A tyrosine on a helix, flanked by phenylalanines and lysines, marked this site on cytokinin riboside 5'-monophosphate phosphoribohydrolase from Campylobacterales. Against it lay a helical minibinder of 70 residues.

Target sequence: MTECTEEIIEKNKIADDFNCSEKIFDNVKNCVTFFGSARTSQDKKICDLAEKLAFNLASKNINIVTGGGGGIMEAANRGAFKAKTVESIGLNILIPQEQRLNPYTTRNHTFNYFFSRKYMLVKHSSACVVFPGGYGTLDELFEIIILVQTKKLQNLKIYLYGTNFWRDLISFIENTLLKEGMINKSELEVFTLTDDLEFIEKDILKLFN

Starting binder: SDFFDKLTLDDWRLMAAVYEPAFESSPYADRFDEFRAAVDSGDSSPANRQKLKDLVIDLHLAQAKMEKAQ

Predicted complex (target, then binder):
Amino acid sequence: MTECTEEIIEKNKIADDFNCSEKIFDNVKNCVTFFGSARTSQDKKICDLAEKLAFNLASKNINIVTGGGGGIMEAANRGAFKAKTVESIGLNILIPQEQRLNPYTTRNHTFNYFFSRKYMLVKHSSACVVFPGGYGTLDELFEIIILVQTKKLQNLKIYLYGTNFWRDLISFIENTLLKEGMINKSELEVFTLTDDLEFIEKDILKLFN
Amino acid sequence: SDFFDKLTLDDWRLMAAVYEPAFESSPYADRFDEFRAAVDSGDSSPANRQKLKDLVIDLHLAQAKMEKAQ
């Protein structure tokens, strides 16, 4: 009895994650997902830059998707929210002490499962912009790199913002992984590293026209 | 109206790829392998779509059991 009741509850949570989150994307086209540190203070310059890029994309009718938390995610949602012309989407998950839904979403869902959330974070987007962050950001970055490399999201464009922040990681990829034959040269072309927000914006806009 | 009924084969392939790192080294790897095989078959029949739906539900239930065991 109790195990059967728990199974019904879990099936309802699964249905909630997928059916409710897919409704968030009703009549939503042209999405870009932002990843980055959940912990960056909103008064930091990097948050201003994420907000500016998200605002500029949103002003060109591009919907902005984040994990719904603080830091870079909040800044990107704030930019989209201020544009008032698109959806600012938060795909949140409740975990102890890290995730709260930021106040700048127009559509949101709090996921019961991180797998359904991971799926929905990338399913509807044509590009991901990855700002400086910690292990969660690296997890998301390498997930999308692998999805592009293995041709599961072949057309997804990946932009890394902040050449100074990413320098040591890129050096490791080039001077160890590539040199040791763990990846091939074409696999370096999966992402674009830059400090040029105008370039990122213009390159993303080409995906939708 | 059901989310899974609207998925294309490419959508299912994406789901399998997103889920693979968590399940391929877990106690539920055999169930994930069955899911991946059903996705990789390219079979778009109603029977295979129902199988995919049942398997993804089973994987989420397995995750819930792993979390409770902690």

All structures and binding outcomes here were computed, and none was measured in an experiment. That tyrosine, target Tyr119, lay against the binder's opening loop and first helix, while the third helix reached toward target Glu10 and Lys11. Each round made one binder mutation in the running best, initially the starting design.

## Round 1: p.Leu61Ala

Binder Leu61, in helix 3, rested against target Glu7, Glu10, Lys11 and Ile14. Carrying p.Leu61Ala, the binder formed a weaker predicted interaction than the running best, so leucine stayed. Alanine only grazed Ile14. The longer side chain probably mattered because it covered both that isoleucine and the hydrocarbon stems of its charged neighbours.

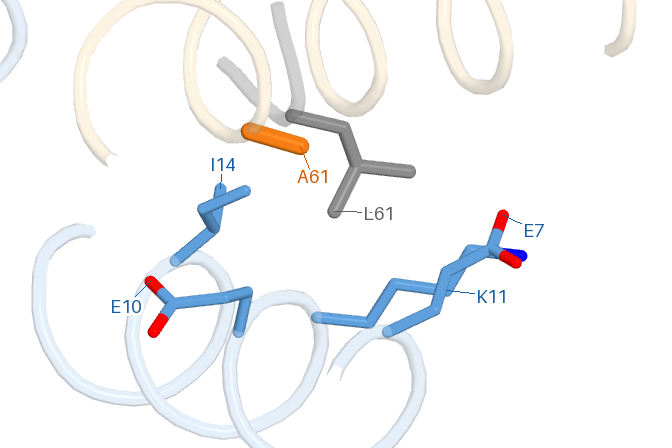
The p.Leu61Ala site, with the old side chain in gray, the new one in orange, and target Glu7, Glu10, Lys11 and Ile14 in blue. Only one of the repeated predictions is pictured each time, with dashes for its possible hydrogen bonds; the description keeps to bonds found in a majority of the models.

## Round 2: p.Phe4Leu

In the binder's opening loop, Phe4 leaned on target Phe18. Modelled in the complex, the p.Phe4Leu variant seemed no different as a binder and was not kept. Leucine touched the same ring, suggesting that this hydrophobic contact did not require an aromatic partner.

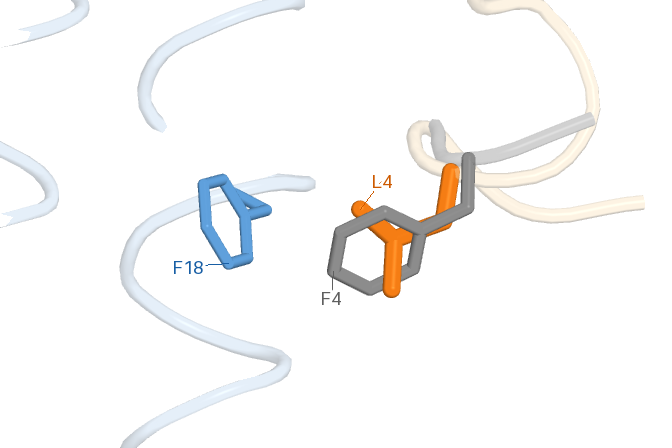
The p.Phe4Leu mutation beside target Phe18.

## Round 3: p.Val18Arg

Binder Val18, in helix 1, sat against target Lys118, Tyr119 and Leu147. The p.Val18Arg mutation pushed predicted binding upward and joined the running best.

Arginine still touched Lys118 and Leu147, hydrogen-bonded to the Lys118 backbone, and formed salt bridges with target Glu140 and Glu143. Reaching those acids may have helped in this design. However, contacts also shifted elsewhere: target Phe115, for example, lost binder Ala22 and Phe23 and gained His60.

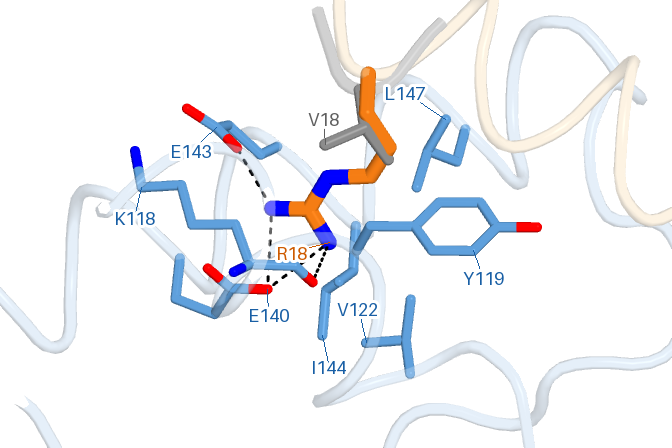
The p.Val18Arg mutation among target Lys118, Tyr119, Glu140, Glu143 and Leu147.

## Round 4: p.Lys68Tyr

Near the end of helix 3, binder Lys68 formed a salt bridge with target Glu10. Judged against the running best, p.Lys68Tyr greatly diminished predicted binding and was discarded. The variant could not be placed reliably on the target. Losing a positive charge beside an acidic patch was a plausible cause, as was the bulk of the ring.

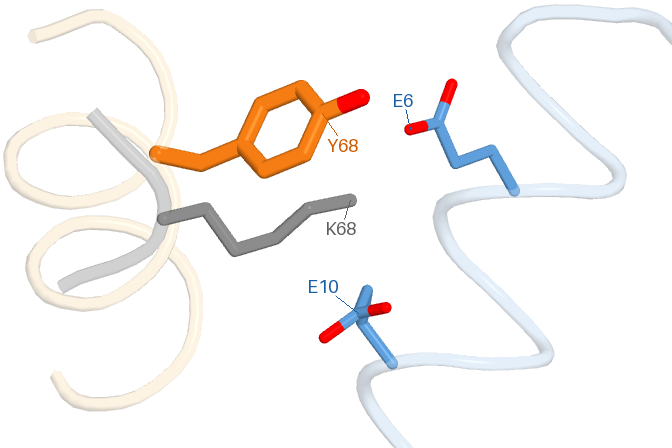
The p.Lys68Tyr mutation with target Glu6 and Glu10.

## Round 5: p.Phe3Tyr

Binder Phe3, in the opening loop, nestled among target Phe18, Asn19, Glu22, Tyr119, Met120 and Lys123, with a backbone hydrogen bond to Asn19. With p.Phe3Tyr, computed binding deteriorated, and phenylalanine stayed.

Tyrosine hydrogen-bonded to Tyr119 and Lys123 but no longer lay against Met120. Binder Asp11 also lost its hydrogen bond to Tyr119 and its salt bridge with Lys123. Accommodating the hydroxyl apparently cost more than the new bonds repaid.

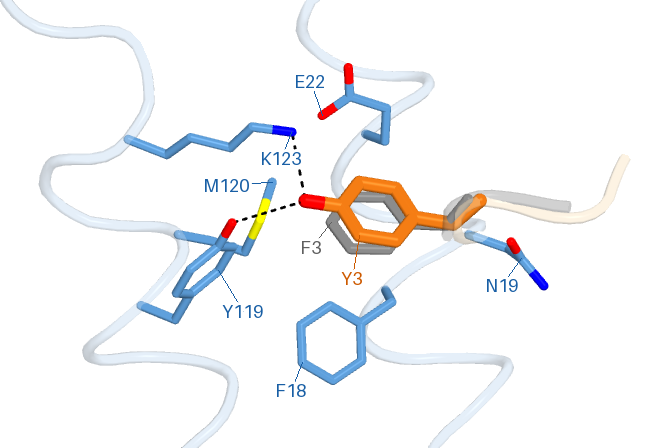
The p.Phe3Tyr mutation among target Phe18, Asn19, Glu22, Tyr119, Met120 and Lys123.

## Round 6: p.Phe3Lys

The same binder ring, seated against target Phe18, Tyr119 and Met120, was next exchanged for lysine. Carrying p.Phe3Lys, the binder formed a far weaker predicted interaction, and the mutation was dropped. No trustworthy bound arrangement emerged. Together with the tyrosine result, this suggested a pocket suited to a nonpolar ring, despite the nearby charge of target Glu22.

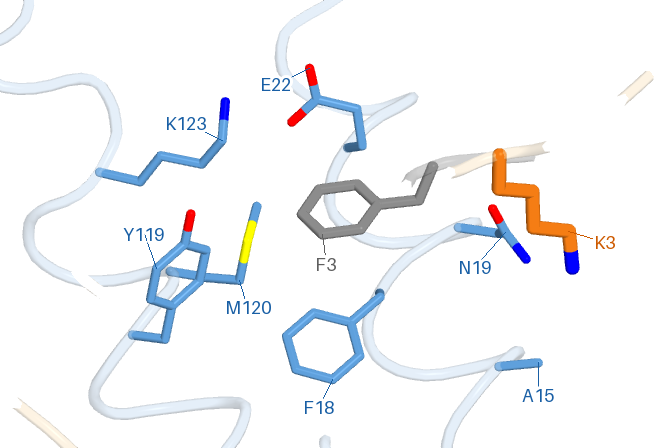
The p.Phe3Lys variant laid onto the earlier design's pose, near target Phe18, Glu22, Tyr119 and Met120.

## Round 7: p.Arg36Glu

Binder Arg36, in helix 2, lay near another positive charge, target Lys152. The modelled p.Arg36Glu variant seemed to bind about as well as the running best and was set aside. Glutamate found no lasting partner, so the apparent repulsion had probably cost little.

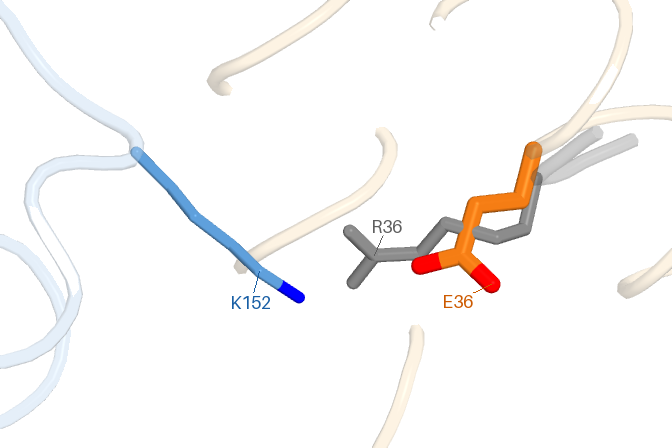
The p.Arg36Glu mutation with target Lys152.

## Round 8: p.Gln63Met

Binder Gln63, in helix 3, lay against target Phe115. The p.Gln63Met mutation moved predicted binding upward and was carried forward. Methionine touched the same residue, so no new partner explained the gain. Its flexible, nonpolar thioether probably suited the aromatic ring better than a polar amide, which is costly to withdraw from water.

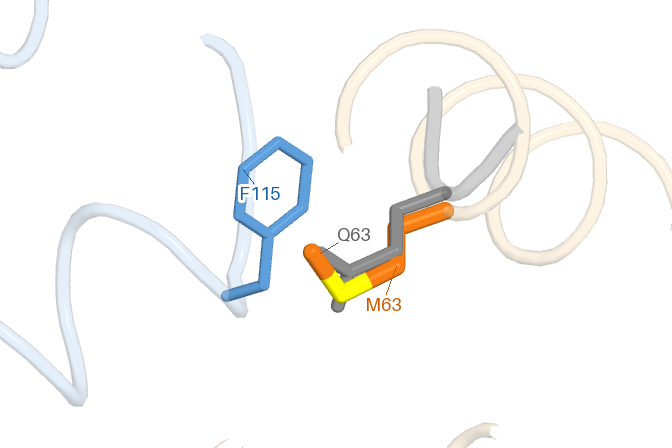
The p.Gln63Met mutation beside target Phe115.

## Round 9: p.Ala64Phe

Next along helix 3, binder Ala64 touched target Tyr113. Judged against the running best, p.Ala64Phe sharply diminished computed binding, so alanine stayed.

Phenylalanine reached target Glu10 as well as Tyr113, and binder Asp58 and Lys65 gained salt bridges with target Lys11 and Glu7, respectively. Binder Glu67, however, lost its hold on target Tyr113 and Phe114, including a hydrogen bond to the latter's backbone. The large ring likely shifted the helix out of a close fit.

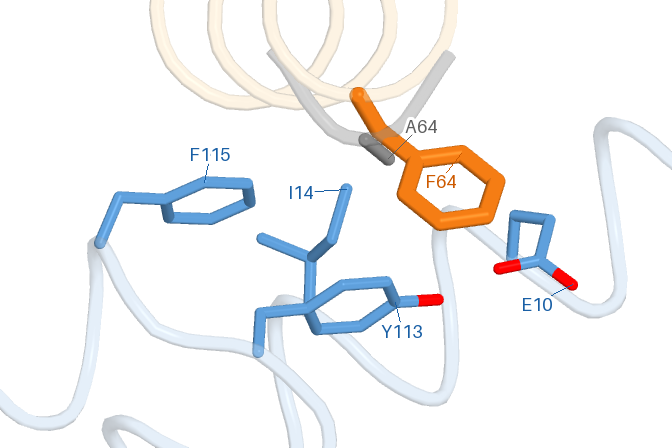
The p.Ala64Phe mutation among target Glu10, Ile14, Tyr113 and Phe115.

## Round 10: p.Ser1Lys

At the binder's amino terminus, Ser1 just brushed target Asn19. With p.Ser1Lys, predicted binding held steady, and the running best was unchanged. Lysine made no persistent contact, as might be expected of a loose chain end.

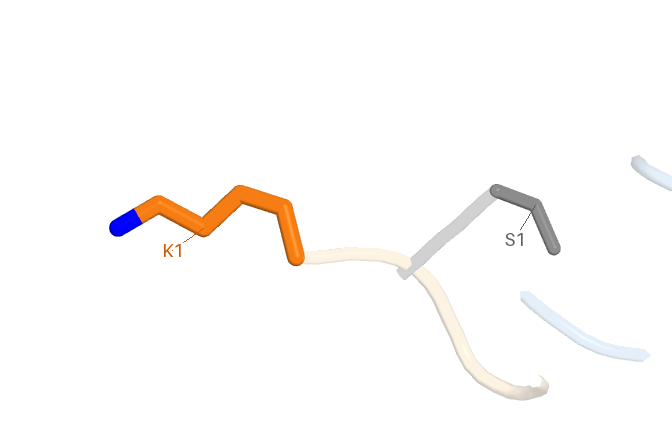
The p.Ser1Lys site, with the old binder laid onto the new pose and no target residue near enough to draw.

## Round 11: p.Lys68Arg

Binder Lys68 still paired with target Glu10. Carrying p.Lys68Arg, the binder formed a predicted interaction that matched the running best, and lysine stayed. Arginine preserved the salt bridge. Set beside the tyrosine result, this suggested that a flexible, positive side chain of either kind would serve.

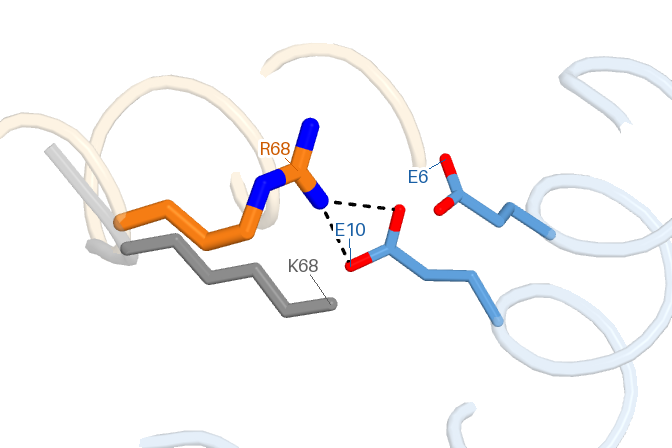
The p.Lys68Arg mutation with target Glu6 and Glu10.

## Round 12: p.Arg18Val

Binder Arg18 now touched target Tyr119 and Leu147, paired with Glu143, and hydrogen-bonded to the backbones of Lys118 and Tyr119. Modelled in the complex, the reversion p.Arg18Val seemed a stronger binder and became the running best.

Valine again fitted against Lys118, Tyr119 and Leu147. Binder Leu14 gained contact with target Val122, while binder Leu61 lost target Glu10. The contacts did not explain why opposite exchanges had each helped. The arrival of Met63 may have changed which residue fitted best, or the predictions may simply have varied.

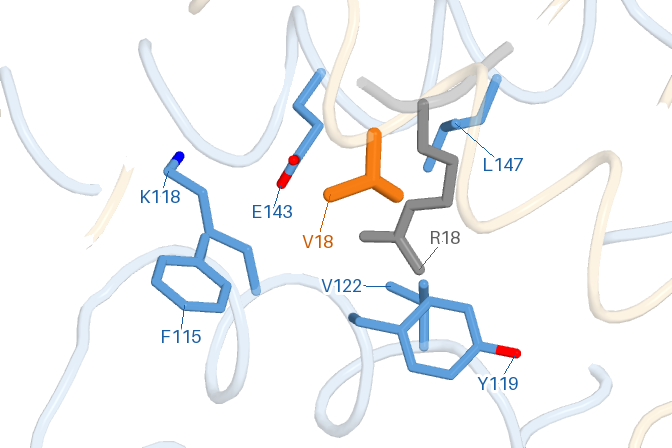
The p.Arg18Val mutation among target Lys118, Tyr119, Val122, Glu143 and Leu147.

## Round 13: p.Arg13Met

Binder Arg13, in helix 1, had no stable partner on the target. The p.Arg13Met mutation pushed predicted binding neither up nor down and was left behind. Methionine skimmed target Lys152, and binder Lys68 gained a salt bridge with target Glu6. Position 13 was probably too peripheral to bury much nonpolar surface.

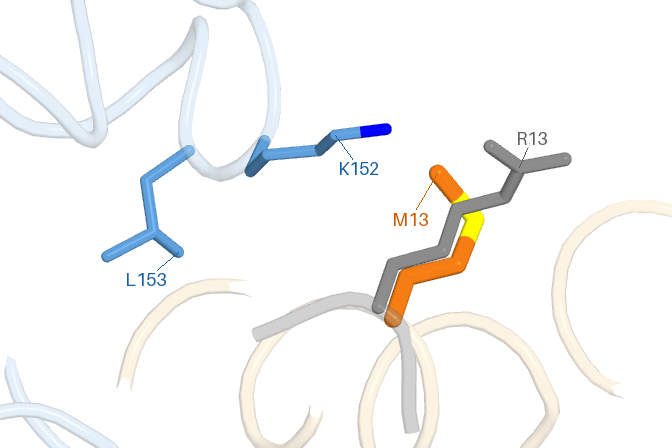
The p.Arg13Met mutation with target Lys152 and Leu153.

## Round 14: p.Val18Trp

The restored binder Val18 rested on target Lys118, Tyr119 and Leu147. Against the running best, p.Val18Trp conferred diminished predicted binding, so valine stayed.

Tryptophan kept Lys118 and reached target Val122, Glu143 and Ile144, but gave up Tyr119 and Leu147, while binder Leu14 lost Val122. Since the long, flexible arginine had been accommodated, the difficulty was probably the ring's rigid breadth.

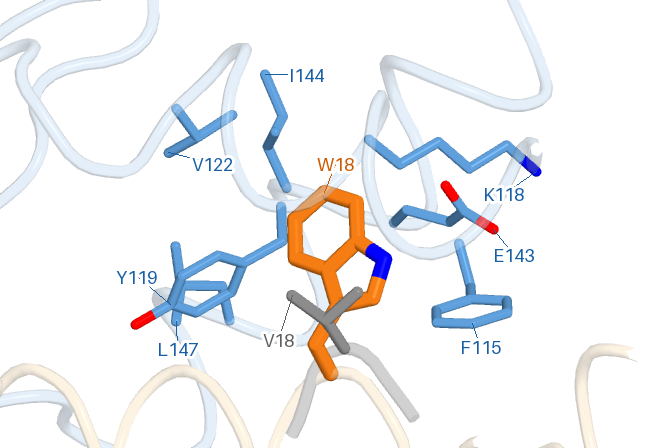
The p.Val18Trp mutation among target Lys118, Tyr119, Val122, Glu143, Ile144 and Leu147.

## Round 15: p.Glu34Arg

Binder Glu34, in helix 2, made no sustained contact with the target. With p.Glu34Arg, computed binding held steady, and the mutation was not adopted. Arginine found no partner either, so the charge reversal presumably fell outside the interface.

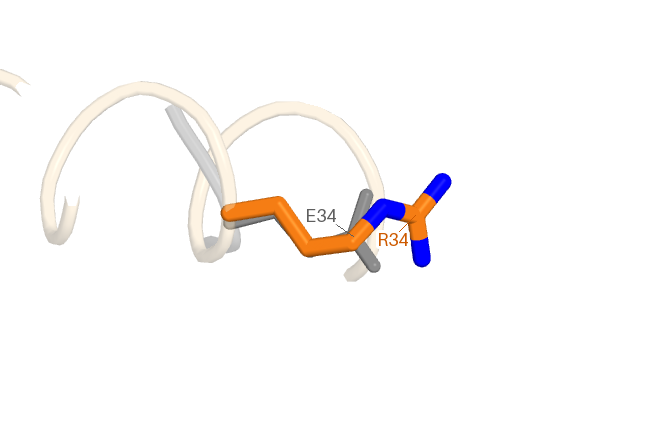
The p.Glu34Arg site, with no target residue close enough to show.

## What the predictions favored

The best design emerged from round 12. It differed from the start only by p.Gln63Met, yet was predicted to bind far better.

Final binder: SDFFDKLTLDDWRLMAAVYEPAFESSPYADRFDEFRAAVDSGDSSPANRQKLKDLVIDLHLAMAKMEKAQ

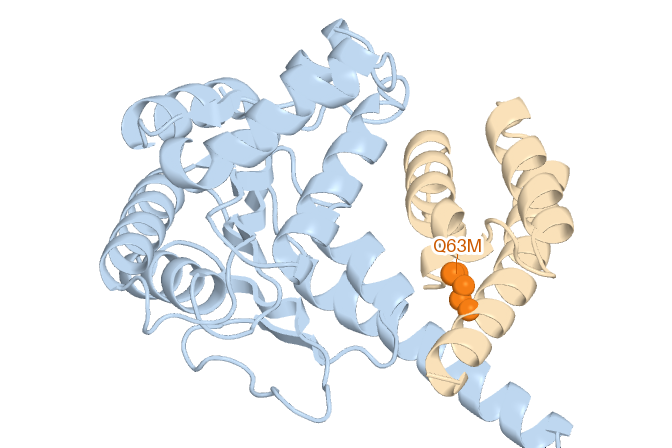
The whole final complex, with the target in pale blue, the binder in pale orange and the changed side chain, Met63, as orange spheres.

The predictions favored a nonpolar core over target Phe18, Tyr119 and Leu147, built from binder Phe3, Leu14, Met15 and Val18, with phenylalanine or leucine at position 4. Arginine was also workable at 18, but valine was preferred once Met63 was present. In helix 3, they favored methionine at 63 against target Phe115, leucine at 61 against target Glu7 and Lys11, and a small residue at 64 beside target Tyr113.

Around this core, they favored lysine or arginine at 68, facing target Glu10. Other modelled contacts went untested by mutation: binder Asp11 with target Tyr119 and Lys123, binder Tyr19 and His60 with target Phe115, and binder Glu67 with the target backbone at Phe114 and Phe115.

The changes to avoid, by these predictions, were a hydroxyl or positive charge at position 3, shortening to alanine at 61, and bulky rings at 18, 64 or 68. The substitutions tried at 1, 13, 34 and 36 made little difference.